# Side-chain swaps in a minibinder against UPF0246 protein Cop2CBH44_13270

Target, the Bacteroidales UPF0246 protein Cop2CBH44_13270: MLILLSPTRTMDMSTPVPTDCPPATIPHFLNEAKQIAKGMKELSSEKLAKEMKLNPSLAKNSYIAYQHFGTPKNPSKPAILAYAGNVYKELNAYNFDKTDFEYAQKNVRILSTLYGWIKPLDKIEVYRMMLQMHVPGISKGNLYNFWRPKLTPFCIDDTLKHNGILINLASNEILKALDSISLNKNIRVINLIFKDYRNGKLQSFQIYSKQARGKIARYIIKNKLYNPEDLKHFTEDKYHYNGHLSSENQYIFTR

Starting binder, 63 residues: ISVDTENTPEARARRKVHYAELLVLLPKAEGDDELWREVAIAMMKIGQTDEIQDGKPGDYDKN

The site had two adjoining parts. The binder's two helices lay against the target helix running from Ser57 to His68, the loop from Pro72 to Pro75, and a surface around Met13 and Val126. The binder's C-terminal tail ran past target Arg9 and Thr10 toward Asn86, Ser171 and Lys210.

All structures and binding effects here were computed rather than measured, so they are informed guesses. Each step applied its swaps to the best design so far.

## Step 1: R37N + Y60D

The binder bearing R37N + Y60D was predicted to perform far worse than the starting design. Binder Tyr60 had nestled among target Pro7, Thr8, Arg9, Thr113 and Ile174, with hydrogen bonds to Met129 and Ser171. Aspartate reached only Thr8. Binder Asn37 kept arginine's bond to the target Lys73 backbone but lost the one to Pro72. A small, charged group probably suited the tyrosine's partly nonpolar pocket poorly, though either swap could have contributed. Neither was kept.

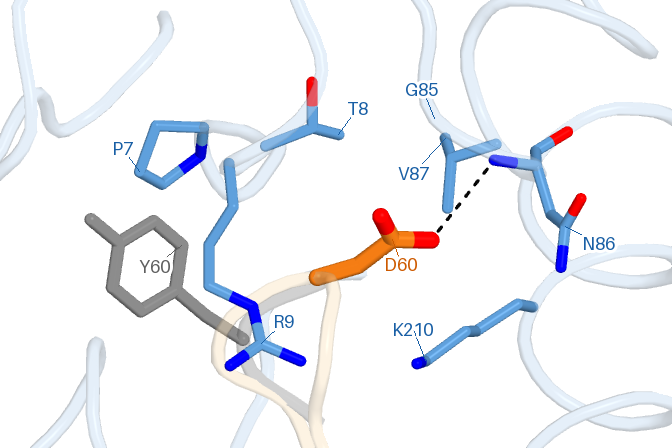
Y60D near target Pro7, Thr8 and Arg9, with the old side chain in gray, the new one in orange and target residues in blue. Here and below, any dashes link polar atoms that lie close in one sampled model; the discussion ignores those that don't recur across predictions.

## Step 2: E30R + Q48R + E51D

Owing to E30R + Q48R + E51D, the modelled complex weakened sharply, and the swaps were dropped. Binder Glu51 had formed a salt bridge with target Arg128, binder Gln48 had bonded to the target Met11 backbone, and binder Glu30 had grazed target Lys73. The variant could not be placed reliably, so its contacts were unknown. Adding arginines and shortening an acid may have been a poor match for these basic target residues.

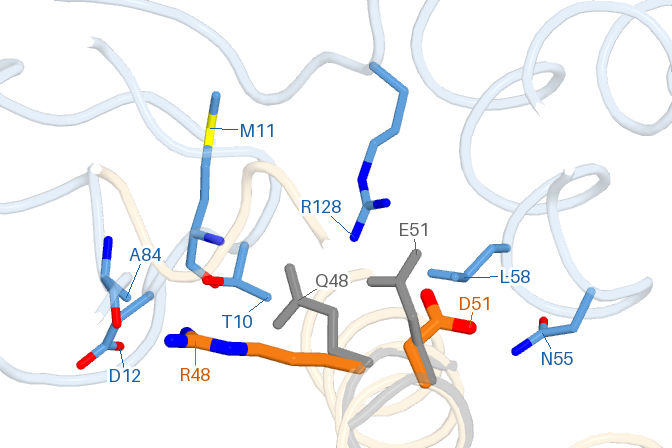
Q48R and E51D superimposed on the earlier pose, near target Thr10, Met11, Leu58 and Arg128.

## Step 3: P57S + G58A + K62P

With P57S + G58A + K62P, predicted binding improved. Binder Ala58 preserved the backbone hydrogen bonds to target Arg9 and Thr10 and added packing against Thr10. Binder Pro62 rested on target Gln206, which lysine had only brushed, while binder Ser57 stayed marginal. Nearby, binder Asp59 gained a hydrogen bond to target Asn86, and binder Tyr60 traded target Thr8 and Arg9 for Met130 and the Leu131 backbone.

Alanine and proline allow less backbone freedom than glycine and lysine, which may have settled the tail, although no swap was tested alone. All three were carried forward in the new best design so far.

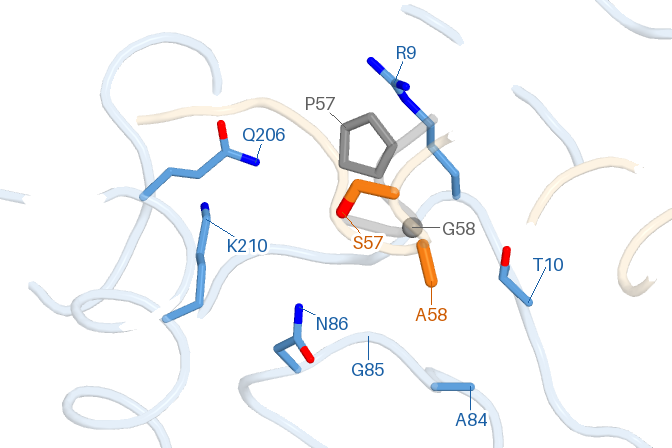
G58A and P57S beside target Arg9, Thr10, Asn86 and Gln206.

## Step 4: L23W + L26I + M44N

Set against the best design so far, the L23W + L26I + M44N variant had far inferior predicted binding and was discarded. Binder Met44 had touched target Met13, Pro75 and Val126. Asparagine retained only Val126 of these and bonded to the Met11 backbone. Binder Trp23 added contact with target Ile64, which binder position 26 continued to touch. Losing nonpolar coverage at position 44 plausibly outweighed the gains, but the other swaps may have carried costs too.

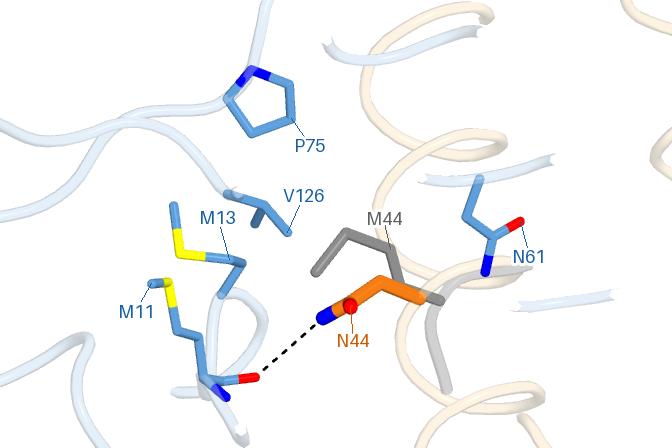
M44N among target Met11, Met13, Pro75 and Val126.

## Step 5: M43F + A58H + Y60L

The binder bearing M43F + A58H + Y60L fell far short of the best design so far in the prediction, and its pose shifted. Binder His58 lost the backbone pairing with target Arg9 and Thr10, and binder Leu60 lay against target Arg9, away from the tyrosine's former partners. Binder Phe43 spread along the target helix from Ser57 to Ile64, but binder Tyr19 lost its hydrogen bonds there. Both parts of the interface seemed disturbed, and the swaps were dropped.

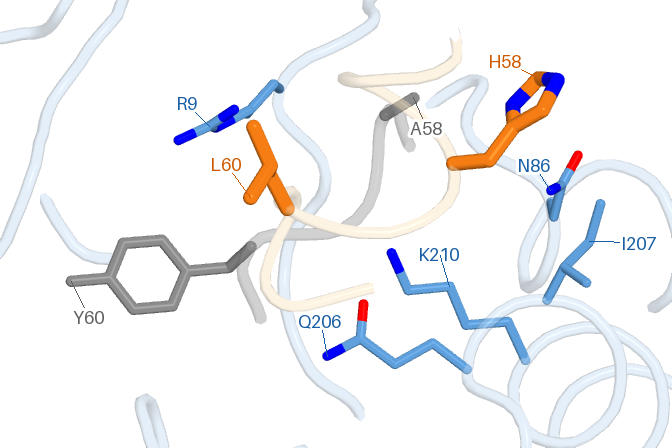
Y60L and A58H near target Arg9, Gln206 and Lys210, with the old binder overlaid on the new pose.

## Step 6: E30F + D59T + D61M

Owing to E30F + D59T + D61M, the computed complex became much weaker. In the best design so far, binder Glu30 paired with target Lys73, while binder Asp59 and Asp61 hydrogen-bonded to target Asn86 and Ser171, respectively. No dependable pose emerged for the variant, so blaming the loss of these acidic side chains remained an inference. None of the swaps was retained.

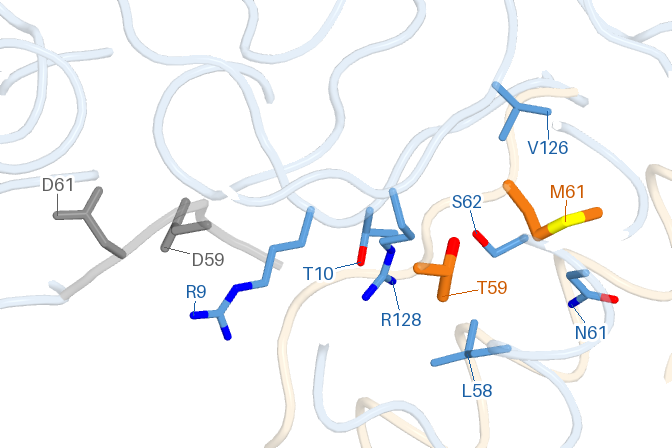
D59T and D61M in the variant superimposed on the earlier pose, with target Arg9, Thr10, Leu58 and Arg128 drawn.

## Step 7: M44Q + A58V + Y60R

With M44Q + A58V + Y60R, predicted binding weakened, and the variant was set aside. Binder Gln44 kept target Val126 but exchanged Met13 and Pro75 for Asn61. Binder Arg60 left the tyrosine pocket, holding target Arg9 only through its backbone. Binder Val58 lost its backbone pairing, and binder Asp59 lost its bonds to target Asn86. The tail's placement may have depended on an aromatic anchor at position 60.

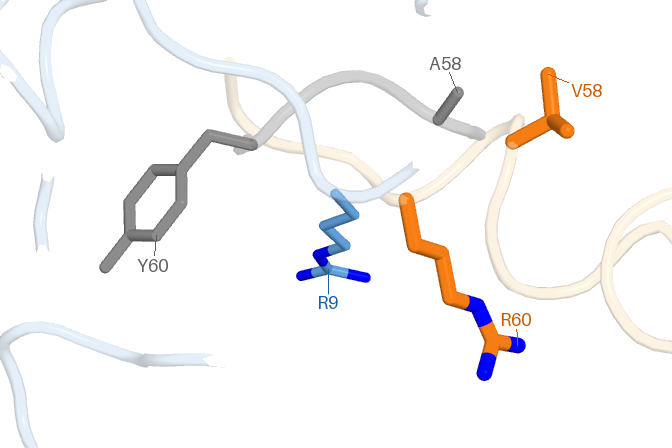
Y60R and A58V beside target Arg9, with the old binder overlaid on the new pose.

## Step 8: L23S + E51R

Compared with the best design so far, the L23S + E51R variant was computed to bind far less well and was not kept. Binder Leu23 had leaned on target Lys60, and binder Glu51 had touched target Leu58 and paired with Arg128. The variant's position on the target was uncertain. Arginine would likely repel Arg128, and serine offers little of leucine's packing surface.

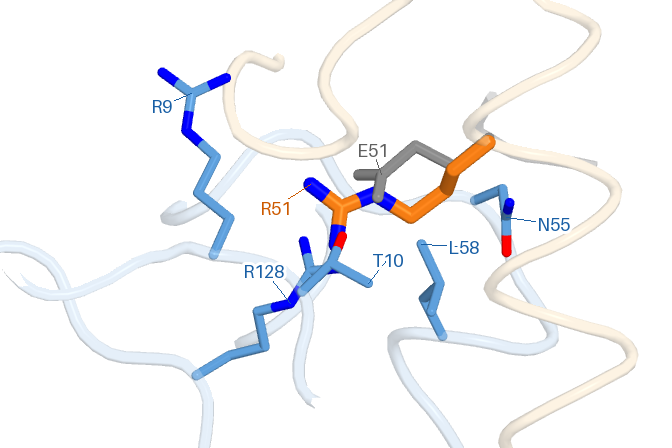
E51R superimposed on the earlier pose, near target Asn55, Leu58 and Arg128.

## Step 9: E30D + A58I + D61N

The binder bearing E30D + A58I + D61N was predicted to underperform the best design so far. Binder Asp30 maintained the salt bridge to target Lys73, and binder Ile58 kept the backbone pairing while reaching target Gly85. Binder Asn61 still touched target Ser171 but no longer hydrogen-bonded to it. That bond or the lost charge may have mattered, though such modest changes did not clearly explain the result. The swaps were dropped.

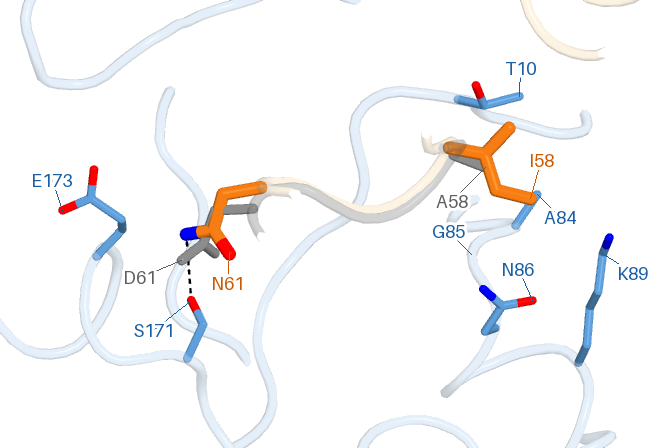
A58I and D61N with target Thr10, Gly85, Ser171 and Glu173.

## Step 10: D33E + A58L

After D33E + A58L, the modelled complex stayed about as strong as before. Binder Glu33 lay against target Lys73 as aspartate had. Binder Leu58 added contact with target Ala84 and kept the backbone bond to Arg9, though not the one to Thr10. Bonds to target Lys53 and Asn55 also disappeared. Position 58 apparently had room for a larger side chain, but the pair brought no net gain and was not adopted.

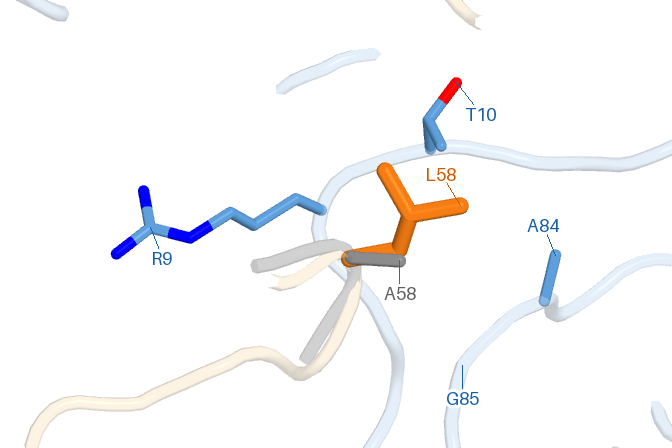
A58L beside target Arg9, Thr10, Ala84 and Gly85.

## Step 11: W36Y + M44W

With W36Y + M44W, predicted binding improved. Binder Trp44 gave up methionine's contacts with target Met13 and Pro75 and lodged between Leu58, Asn61 and Ser62 of the target helix and the loop residues Val126, Tyr127 and Arg128. Binder Tyr36 lost target Ile64 but stayed against Lys73 and formed a hydrogen bond to His68.

The broad indole ring probably filled the space between helix and loop better than methionine, while tyrosine's hydroxyl offered histidine a polar partner. Their contributions could not be separated, and both were carried forward in the new best design so far.

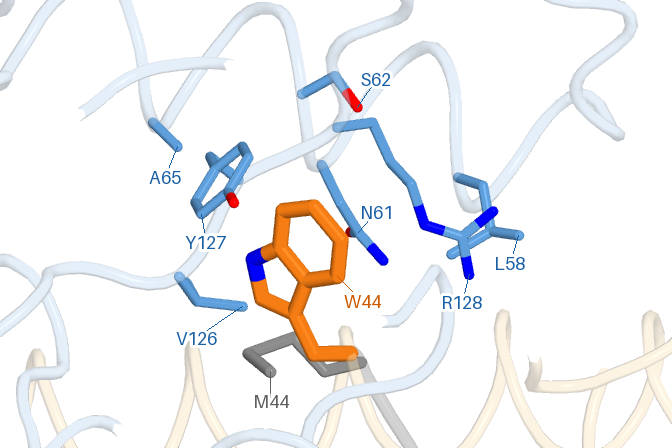
M44W among target Leu58, Asn61, Ser62, Val126, Tyr127 and Arg128.

## Step 12: A40I + W44T + D61K

Set against the best design so far, the A40I + W44T + D61K variant showed far inferior computed binding and was discarded. Binder Thr44 only skimmed the surface that tryptophan had covered, and binder Lys61 lost the hydrogen bonds to target Ser171 and Lys210. Binder Ile40 touched target Pro75 just as alanine had. The pose shifted, perhaps because position 44 was underfilled and a positive charge had been put near target Lys210.

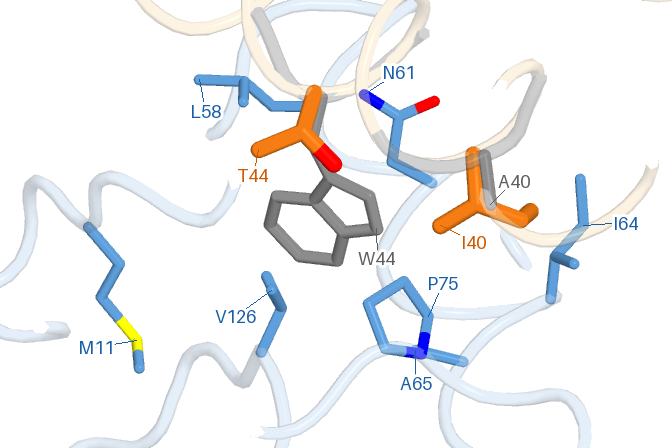
W44T and A40I near target Met11, Asn61, Pro75 and Val126.

## Step 13: Y19Q + R37D + K56T

The binder bearing Y19Q + R37D + K56T was predicted to trail the best design so far by a wide margin. Binder Tyr19, Arg37 and Lys56 had hydrogen-bonded to the target backbone at Ser57, Pro72 and Lys53, respectively. Shorter replacements may not have reached, and aspartate cannot donate hydrogen bonds as arginine does. With no trustworthy pose for the variant, this could not be checked. The swaps were dropped.

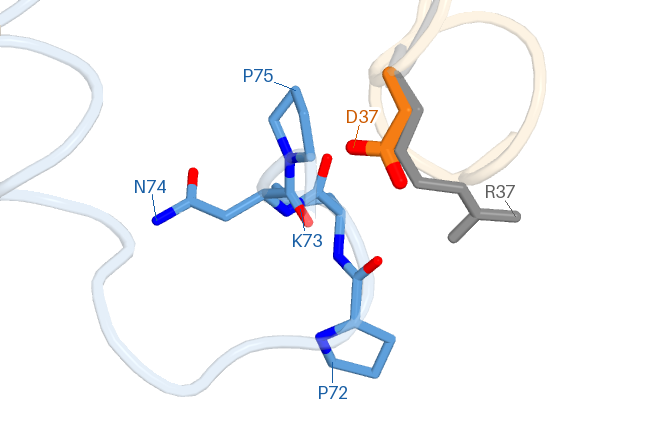
R37D superimposed on the earlier pose, beside target Pro72, Lys73, Asn74 and Pro75.

## Step 14: Y19L + D59E

Owing to Y19L + D59E, the modelled complex weakened greatly, and neither swap was kept. Binder Leu19 still touched target Ser57 but, lacking a hydroxyl, lost the hydrogen bonds to it and Asn61. Binder Glu59 formed a salt bridge with target Lys210 and kept the bond to the Asn86 backbone, while losing the one to its side chain. Precisely placed hydrogen bonds seemed to count for more than the added charge pairing.

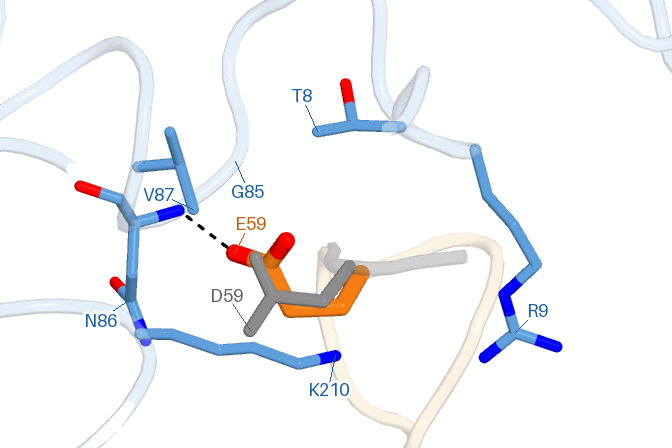
D59E with target Arg9, Gly85, Asn86 and Lys210.

## Step 15: Y36E + I41V + D61N

With Y36E + I41V + D61N, predicted binding declined. Binder Glu36 made no lasting contact where tyrosine had engaged target His68 and Lys73, and binder Glu30 and Arg37 also lost contacts around Lys73. The smaller binder Val41 retained target Ser14 but not Met13 or Pro75. Binder Asn61 moved from target Ser171 to Gln206. Looser packing of the binder's second helix was one plausible cause, and the variant was set aside.

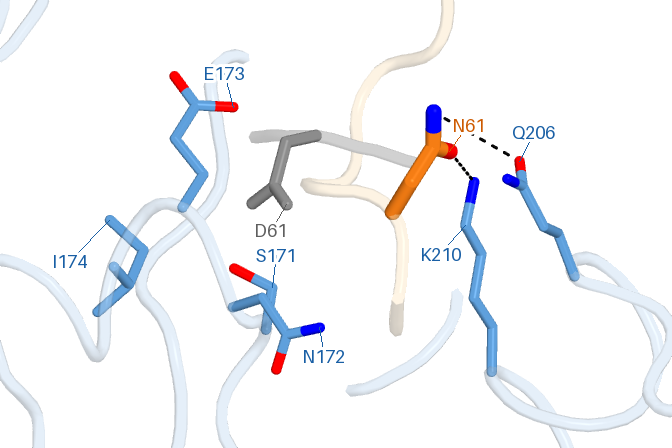
D61N near target Ser171, Glu173, Gln206 and Lys210.

## Step 16: S57I + D59N

Compared with the best design so far, the S57I + D59N variant had inferior predicted binding and was not adopted. Binder Asp59 had engaged target Arg9, Asn86 and Lys210, whereas binder Ser57 had hardly touched the target. Neither replacement held a stable contact, and binder Ala58, between them, lost its backbone pairing. Removing the charge near target Lys210 may have loosened this stretch, though isoleucine could also have changed its shape.

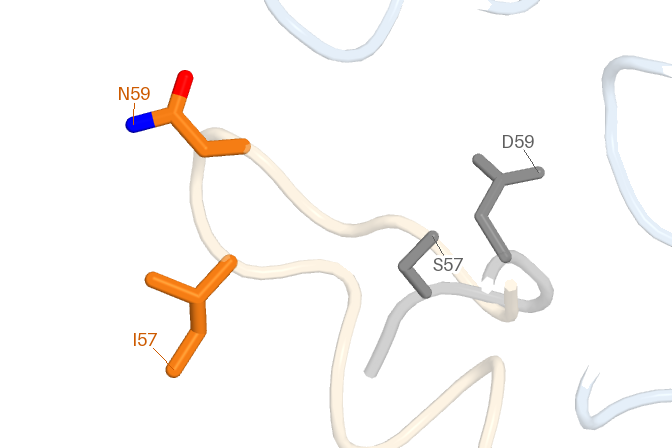
D59N and S57I, with the old binder overlaid on the new pose and no target residue near enough to draw.

## The final design and what the target favors

The best design overall came from step 11: ISVDTENTPEARARRKVHYAELLVLLPKAEGDDELYREVAIAMWKIGQTDEIQDGKSADYDPN

It carried W36Y + M44W + P57S + G58A + K62P, had a confidently modelled interface, and was predicted to bind far better than the starting design.

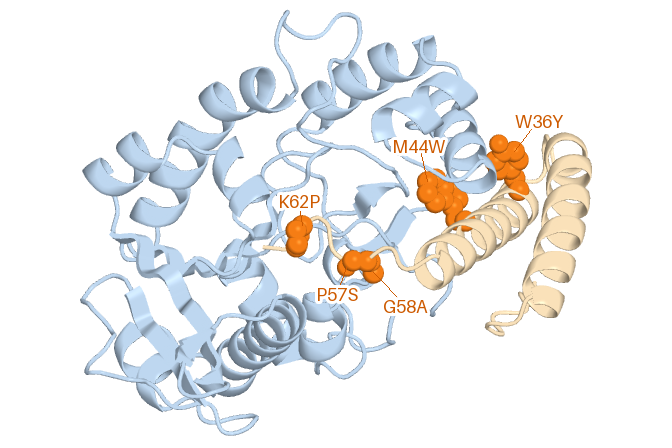
The whole final complex, with the target in pale blue, the binder in pale orange and side chains that differ from the start as orange spheres.

Because swaps always came in groups, preferences at single positions were inferred. On the binder's helices, the predictions favored a large aromatic at position 44, between target Leu58 and Val126, and tyrosines at 19 and 36 that could hydrogen-bond to target Asn61 and His68. Binder Leu23, Leu26 and Ile41 supplied nonpolar packing, binder Arg37 reached the target's loop backbone, and acids at binder positions 30 and 51 matched target Lys73 and Arg128.

In the binder's tail, the predictions favored Tyr60 in the pocket lined by target Pro7, Thr113, Met130 and Ile174, flanked by aspartates bonding to target Asn86 and Ser171. Alanine at binder position 58 suited the backbone pairing with target Arg9 and Thr10, and leucine appeared tolerable. The predictions disfavored designs that put a polar side chain at 44, replaced Tyr19, Tyr60 or either flanking aspartate, or introduced positive charge beside the target's lysines and arginines.